Client: The target is a YolD-like family protein from Brevibacillus.

Target sequence: MNADEGLAERPVVDEIDYDENCFRIYDATQYDYAISVTWFREISAGRGVFETAWGSVKQIDADERRFLLVSDCDSVWIQIEDVVRVTKSYTG

Starting nanobody, numbered sequentially: EVQLVESGGGLVQAGGSLGLSCSASGLTSGILLYGWYRQAPGKQREFVARIFRNGDTNYADTVKGRFTISRDNAKNTVYLQMNSLKPEDTAVYYCSSMYDFPRIYWGQGTLVTVSS

Computed backbone of the complex, before any changes:
């Protein structure tokens, strides 16, 4: 069967990218602008899919190491270790 | 916890140069990056420059080519060399450090005044 077909391995995010991701999430909270976040969502033991969402960071939970990304219609808690890339959304 | 102390601020004429330094002490091994920010009267604090653990740097567009951030890991010190200063660079300059996810520590600030 093809249950795992299309699943990716958990990516390795190097130290540099991790530091930059942490910074960009913090900065977006401080200046209240939207960001585009790509993260890995695990489906099956070390394998999963990449998700991308655009939104504002409304909460940071340093103890559980996650942040709340909020869009017009939805919100999602994302673990910092799952983040692959953060990009600043365009400003119109 | 991390403590940050800035020094080097002062009065300088437009077109001049000034070097700031920031000493870090405490649990510095968990710091992900250092940054410099500035706040002019009546304005929000704005990003100036940052330097990551590996030495990579980022600059605000308004200071690119004029300011240089650097660090001395042996001294736990970060520097901001400011050249070709303009009156609009007048601000209180703050050193910051981001500890792992994320805890931010701030210095007390050092005033830079650029007169025309």
């Amino acid at each position: 069967m093809n249950a795992d077909e299309g699943l990716a391995e958990r990516p390795v995010v190097d130290e540099i990218d991790y530091d930059e991701n942490c910074f960009r999430i913090y900065d977006a909270t401080q200046y209240d602008y939207a960001i585009s976040v790509t993260w890995f969502r695990e489906i099956s033991a070390g394998r999963g899919v990449f998700e991308t969402a655009w939104g504002s960071v409304k909460q940071i939970d340093a103890d559980e190491r996650r942040f709340l990304l909020v869009s017009d219609c939805d919100s999602v808690w994302i673990q910092i270790e799952d983040v692959v890339r953060v990009t600043k959304s365009y400003t119109g | 916890e991390v403590q940050l102390v800035e020094s080097g601020g002062g009065l300088v004429q437009a077109g001049g140069s000034l070097g700031l330094s920031c000493s870090a002490s405490g649990l510095t091994s968990g710091i992900l990056l250092y940054g410099w920010y500035r706040q002019a009267p009546g304005k929000q604090r704005e990003f100036v420059a940052r330097i990551f653990r590996n030495g990579d740097t980022n600059y605000a567009d308004t200071v690119k080519g004029r300011f240089t951030i650097s660090r001395d890991n042996a001294k736990n010190t970060v520097y901001l060399q400011m050249n070709s200063l303009k009156p609009e660079d007048t601000a209180v300059y703050y050193c910051s450090s981001m500890y792992d996810f994320p805890r931010i520590y701030w210095g007390q600030g050092t005033l830079v005044t650029v007169s025309s």

Consultant: Every structure here, and every gain, loss or tie, is a computational estimate rather than a measurement.

Client: What happens to binding with L to R at position 32, M to L at 98 and F to D at 101?

Consultant: Predicted binding is reduced. Originally, the binder's L32 and M98 meet the target helix around C22, while its F101 nestles among target C22, I60, R65, R66, F67 and I80. The mutant has no reliable pose. Putting charges into these largely nonpolar contacts is probably costly, though no swap can be blamed alone.

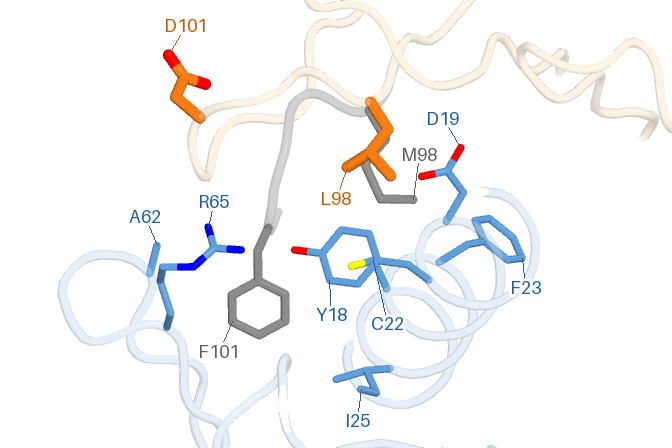
F to D at 101 and M to L at 98, overlaid on the earlier pose near target C22, F23 and R65, with old side chains gray, new ones orange and target residues blue. The close-ups each come from a single predicted structure, whose polar contacts are dashed; the text counts only contacts that most of the models share.

Client: Characterise the effect of M to R at position 98 alone.

Consultant: Unfavourable: modelled binding suffers, and the binder's placement becomes uncertain. Its M98 lies against target C22 and F23, a greasy patch that presumably suits methionine better than charged arginine.

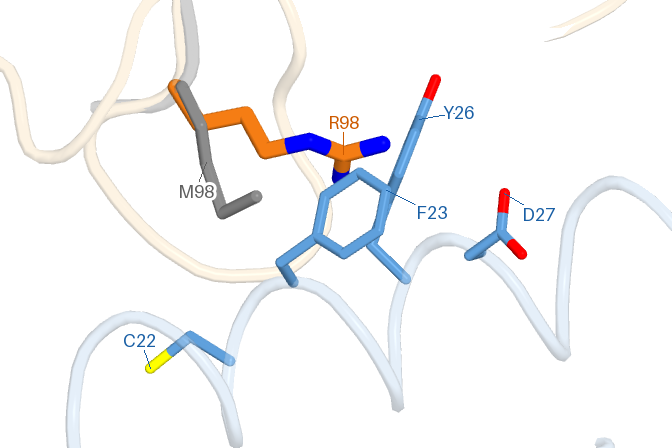
M to R at 98, overlaid on the earlier pose near target C22, F23 and Y26.

Client: Is N to V at position 54 harmful or helpful?

Consultant: Neither, by prediction, so the starting design remains the incumbent. Both side chains touch target I16, and valine's extra hydrophobicity seems to buy little. Elsewhere, binder P102 loses contact with target Y26.

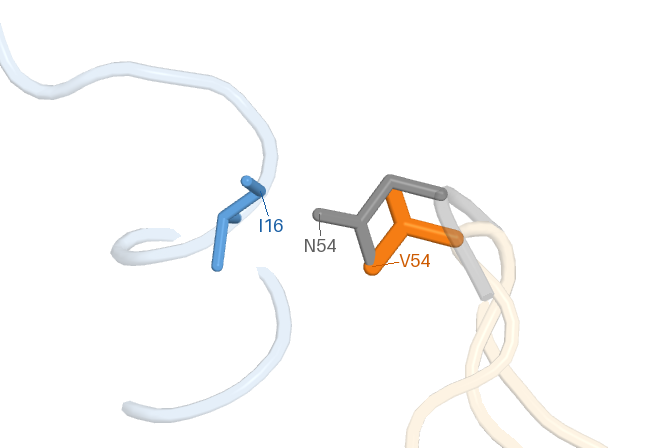
N to V at 54, beside target I16.

Client: Does the mutant with L to F at position 32, R to K at 50 and F to V at 101 lose or gain affinity?

Consultant: It loses predicted affinity, and no dependable pose emerges. In the incumbent, L32 touches target Y18, D19 and C22, and binder R50 rests on target F23. Valine may underfill the site held by binder F101, but the swaps' effects cannot be separated.

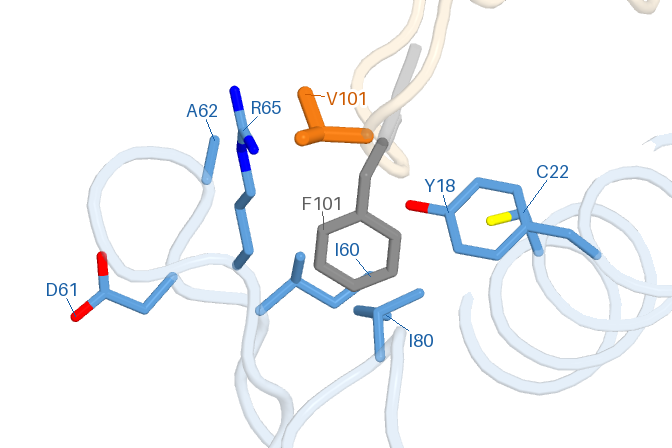
F to V at 101, with target C22, I60 and I80.

Client: Is binding diminished by R to V at position 50, F to H at 52 and F to Y at 101?

Consultant: Yes, diminished in the prediction, with no settled pose. The swaps alter the binder's R50, against target F23, and its F52, against target D19 and E20. Tyrosine also adds a hydroxyl that the nonpolar surroundings of binder position 101 may not accommodate.

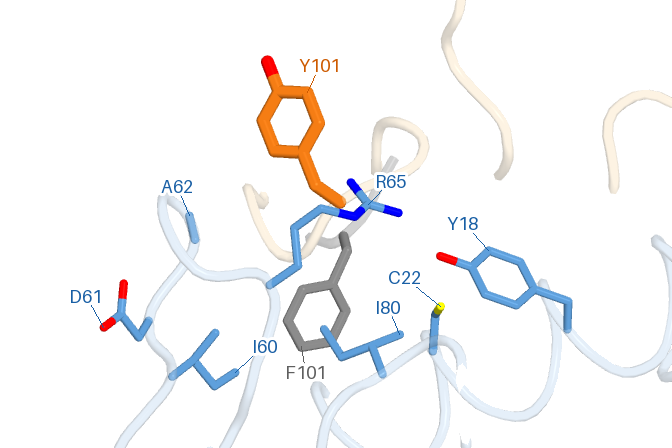
F to Y at 101, with target C22, I60 and R65.

Client: Would R to Y at position 53 compromise the binder's hold?

Consultant: Yes, the hold is expected to weaken. Binder R53 forms salt bridges with target E15 and D19. Neutral tyrosine cannot replace that charge pairing, which may be why the mutant lacks a convincing pose.

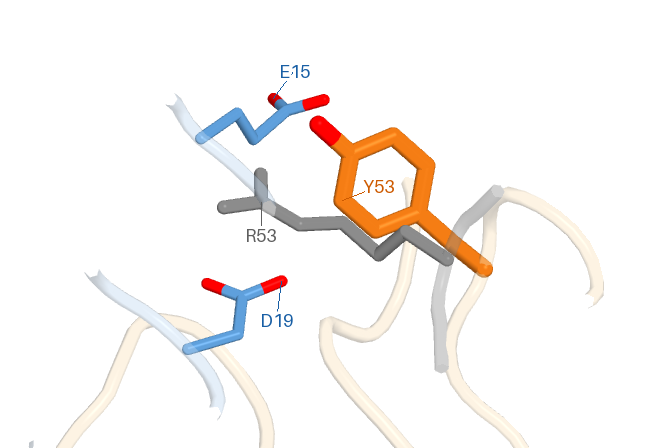
R to Y at 53, overlaid on the earlier pose beside target E15 and D19.

Client: Summarise the consequence of D to Y at position 100 with F to Y at 101.

Consultant: Reduced binding is predicted. Binder D100 makes a hydrogen bond to target Y18 and a salt bridge to target R65. Losing that charge while enlarging both neighbours plausibly disrupts the fit, though the new contacts are unresolved.

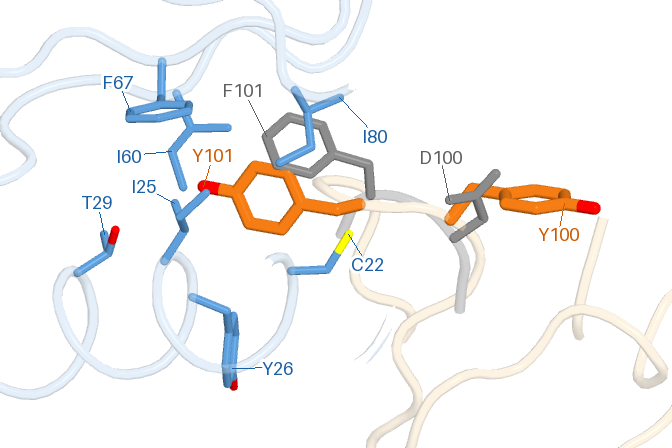
D to Y at 100 and F to Y at 101, with target C22, Y26 and I60.

Client: How would you characterise P to Y at position 102?

Consultant: Unfavourable: computed binding suffers. Binder P102 sits against target Y26 and I60, whereas the mutant cannot be placed reliably. Tyrosine may be too bulky here, or may reshape the CDR3 loop.

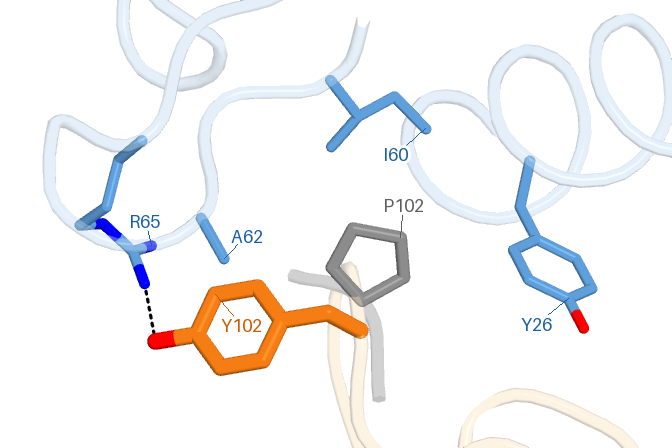
P to Y at 102, with target Y26 and I60.

Client: Is L to I at position 32 with N to S at 54 harmful or helpful?

Consultant: Helpful, the predictions suggest, and this mutant becomes the incumbent. Binder I32 keeps target D19 and C22 but drops Y18, while binder S54 still touches target I16. The binder's R53 now also lies against its salt-bridge partner, target D19. The loops may seat better on the helix, though neither swap earns the credit alone.

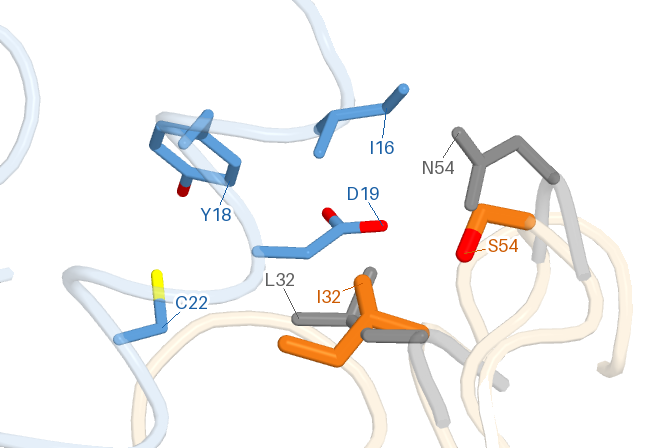
L to I at 32 and N to S at 54, with target I16, Y18, D19 and C22.

Client: Against that incumbent, is affinity lost or gained with R to E at position 53 and F to Y at 101?

Consultant: Much predicted affinity is lost, along with any clear pose. Glutamate would face the acidic target residues E15 and D19, probably turning attraction into repulsion. The tyrosine may add to the damage.

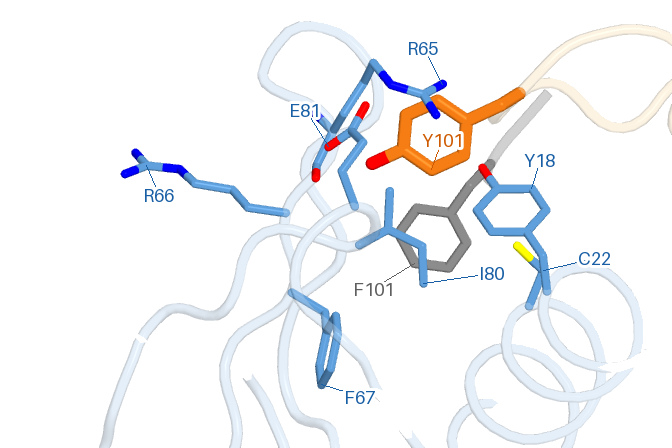
F to Y at 101, overlaid on the earlier pose near target C22, F67 and I80.

Client: Is binding diminished by D to R at position 56?

Consultant: No; predicted binding is greatly enhanced, and the swap is carried forward. Binder D56 has no stable target contact, but arginine reaches target E20 to form a salt bridge. A long, positive side chain appears well suited to this acidic stretch. Meanwhile, binder F101 trades its packing against target R65 for a backbone hydrogen bond, and binder M98 leaves target F23.

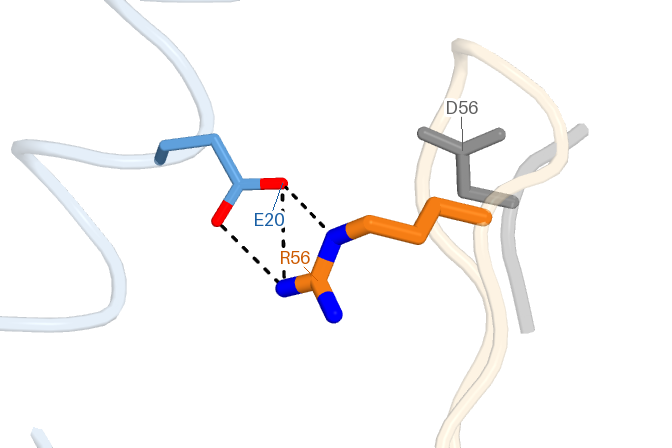
D to R at 56, beside target E20.

Client: Would I to P at position 32 with L to M at 33 compromise the hold?

Consultant: Yes, severely, as modelled. The incumbent's I32 covers target D19 and C22, and its L33 meets target F23. Neither replacement keeps a lasting contact. Proline may distort CDR1, although methionine could share the blame.

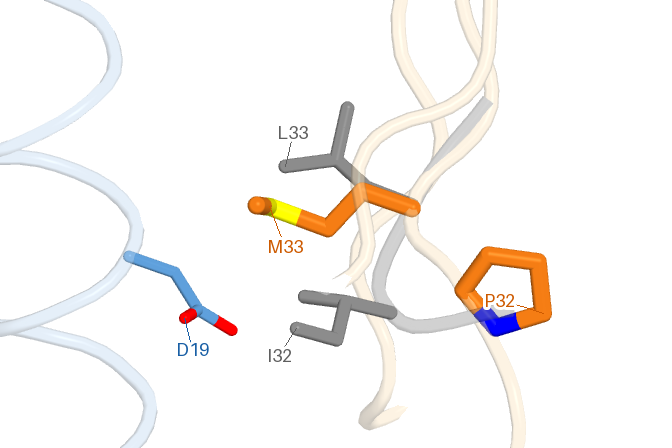
I to P at 32 and L to M at 33 near target D19, with the old binder overlaid on the new pose.

Client: Summarise the consequence of F to P at position 52, R to F at 53 and F to N at 101.

Consultant: Sharply reduced predicted binding, with no trustworthy pose. The binder gives up its F52 ring against target E20 and F23, its R53 salt bridges, and its F101 ring against target C22, I25, I60 and I80. That probably undermines CDR2 and CDR3 together.

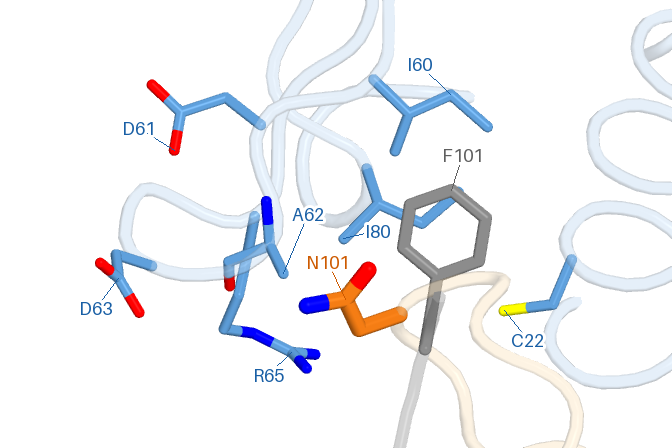
F to N at 101, overlaid on the earlier pose near target C22, I60 and I80.

Client: Characterise R to K at position 53, R to Y at 56 and D to S at 100.

Consultant: Very unfavourable: modelled binding suffers badly, and the pose is uncertain. Tyrosine cannot keep the salt bridge to target E20, and lysine, though positive, may not span target E15 and D19 as arginine does. The incumbent's D100 only grazes target R65, so that swap may matter less.

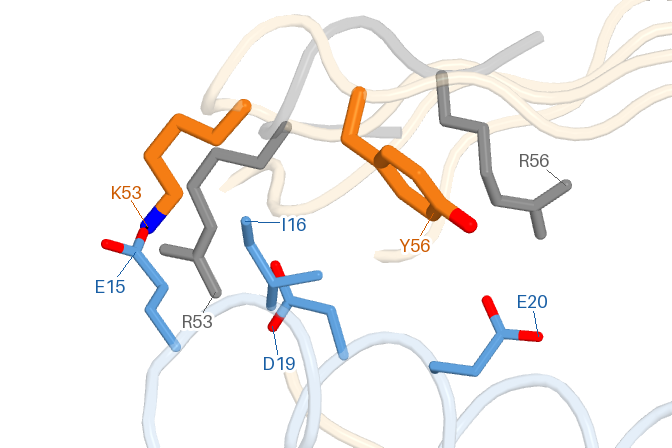
R to K at 53 and R to Y at 56, with target E15, D19 and E20.

Client: Is F to N at position 52 with R to Y at 53 harmful or helpful?

Consultant: Very harmful, by prediction, and no firm pose remains. This tyrosine is already unfavourable alone in the starting design, probably through lost salt bridges. Small, polar asparagine may also forfeit the contact with target F23.

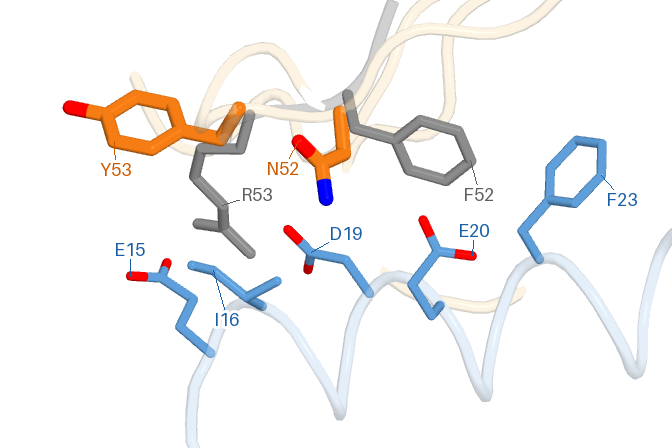
F to N at 52 and R to Y at 53, with target E15, D19, E20 and F23.

Client: Does the mutant with G to S at position 30, Y to V at 99 and P to A at 102 lose or gain affinity?

Consultant: It gains predicted affinity and becomes the incumbent. Binder positions 30 and 99 make no persistent target contact before or after, and A102 only brushes target I60 and A62, where proline rests more fully. Binder F101 regains packing against target R65 and R66, but loses target I25 and the backbone hydrogen bond to R65. These contacts do not clearly explain the gain.

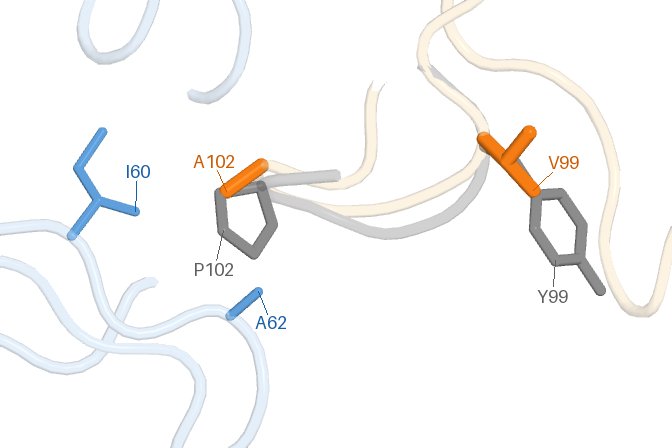
P to A at 102 and Y to V at 99, with target I60 and A62.

Client: Which design is best overall?

Consultant: This last incumbent, predicted to bind far better than the start, with a confidently modelled interface. It carries S30, I32, S54, R56, V99 and A102.

Final sequence: EVQLVESGGGLVQAGGSLGLSCSASGLTSSIILYGWYRQAPGKQREFVARIFRSGRTNYADTVKGRFTISRDNAKNTVYLQMNSLKPEDTAVYYCSSMVDFARIYWGQGTLVTVSS

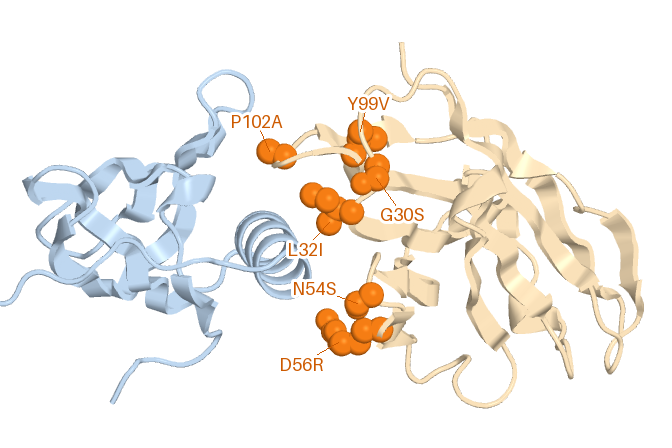
The final complex, with the target pale blue, the binder pale orange and side chains that differ from the start as orange spheres.

Client: What does this target want from a binder?

Consultant: The predictions favour positive charge facing its acidic helix: binder R53 for target E15 and D19, and binder R56 for target E20. Single swaps support both. In the final model, binder D100 and R103 also pair with target R65 and D63, respectively.

They also favour nonpolar cover over target C22, F23 and Y26, supplied by binder I32, L33, F52, M98 and I104, with binder R50 alongside. Binder F101 fills the site around target I60, F67 and I80. Every mutant replacing it fares worse, though none changes it alone.

On the binder, position 54 appears tolerant, and 102 seems to prefer a compact side chain to a large ring. The predictions argue against removing the charges at 53 and 56, putting arginine at 98, or combining proline at 32 with methionine at 33.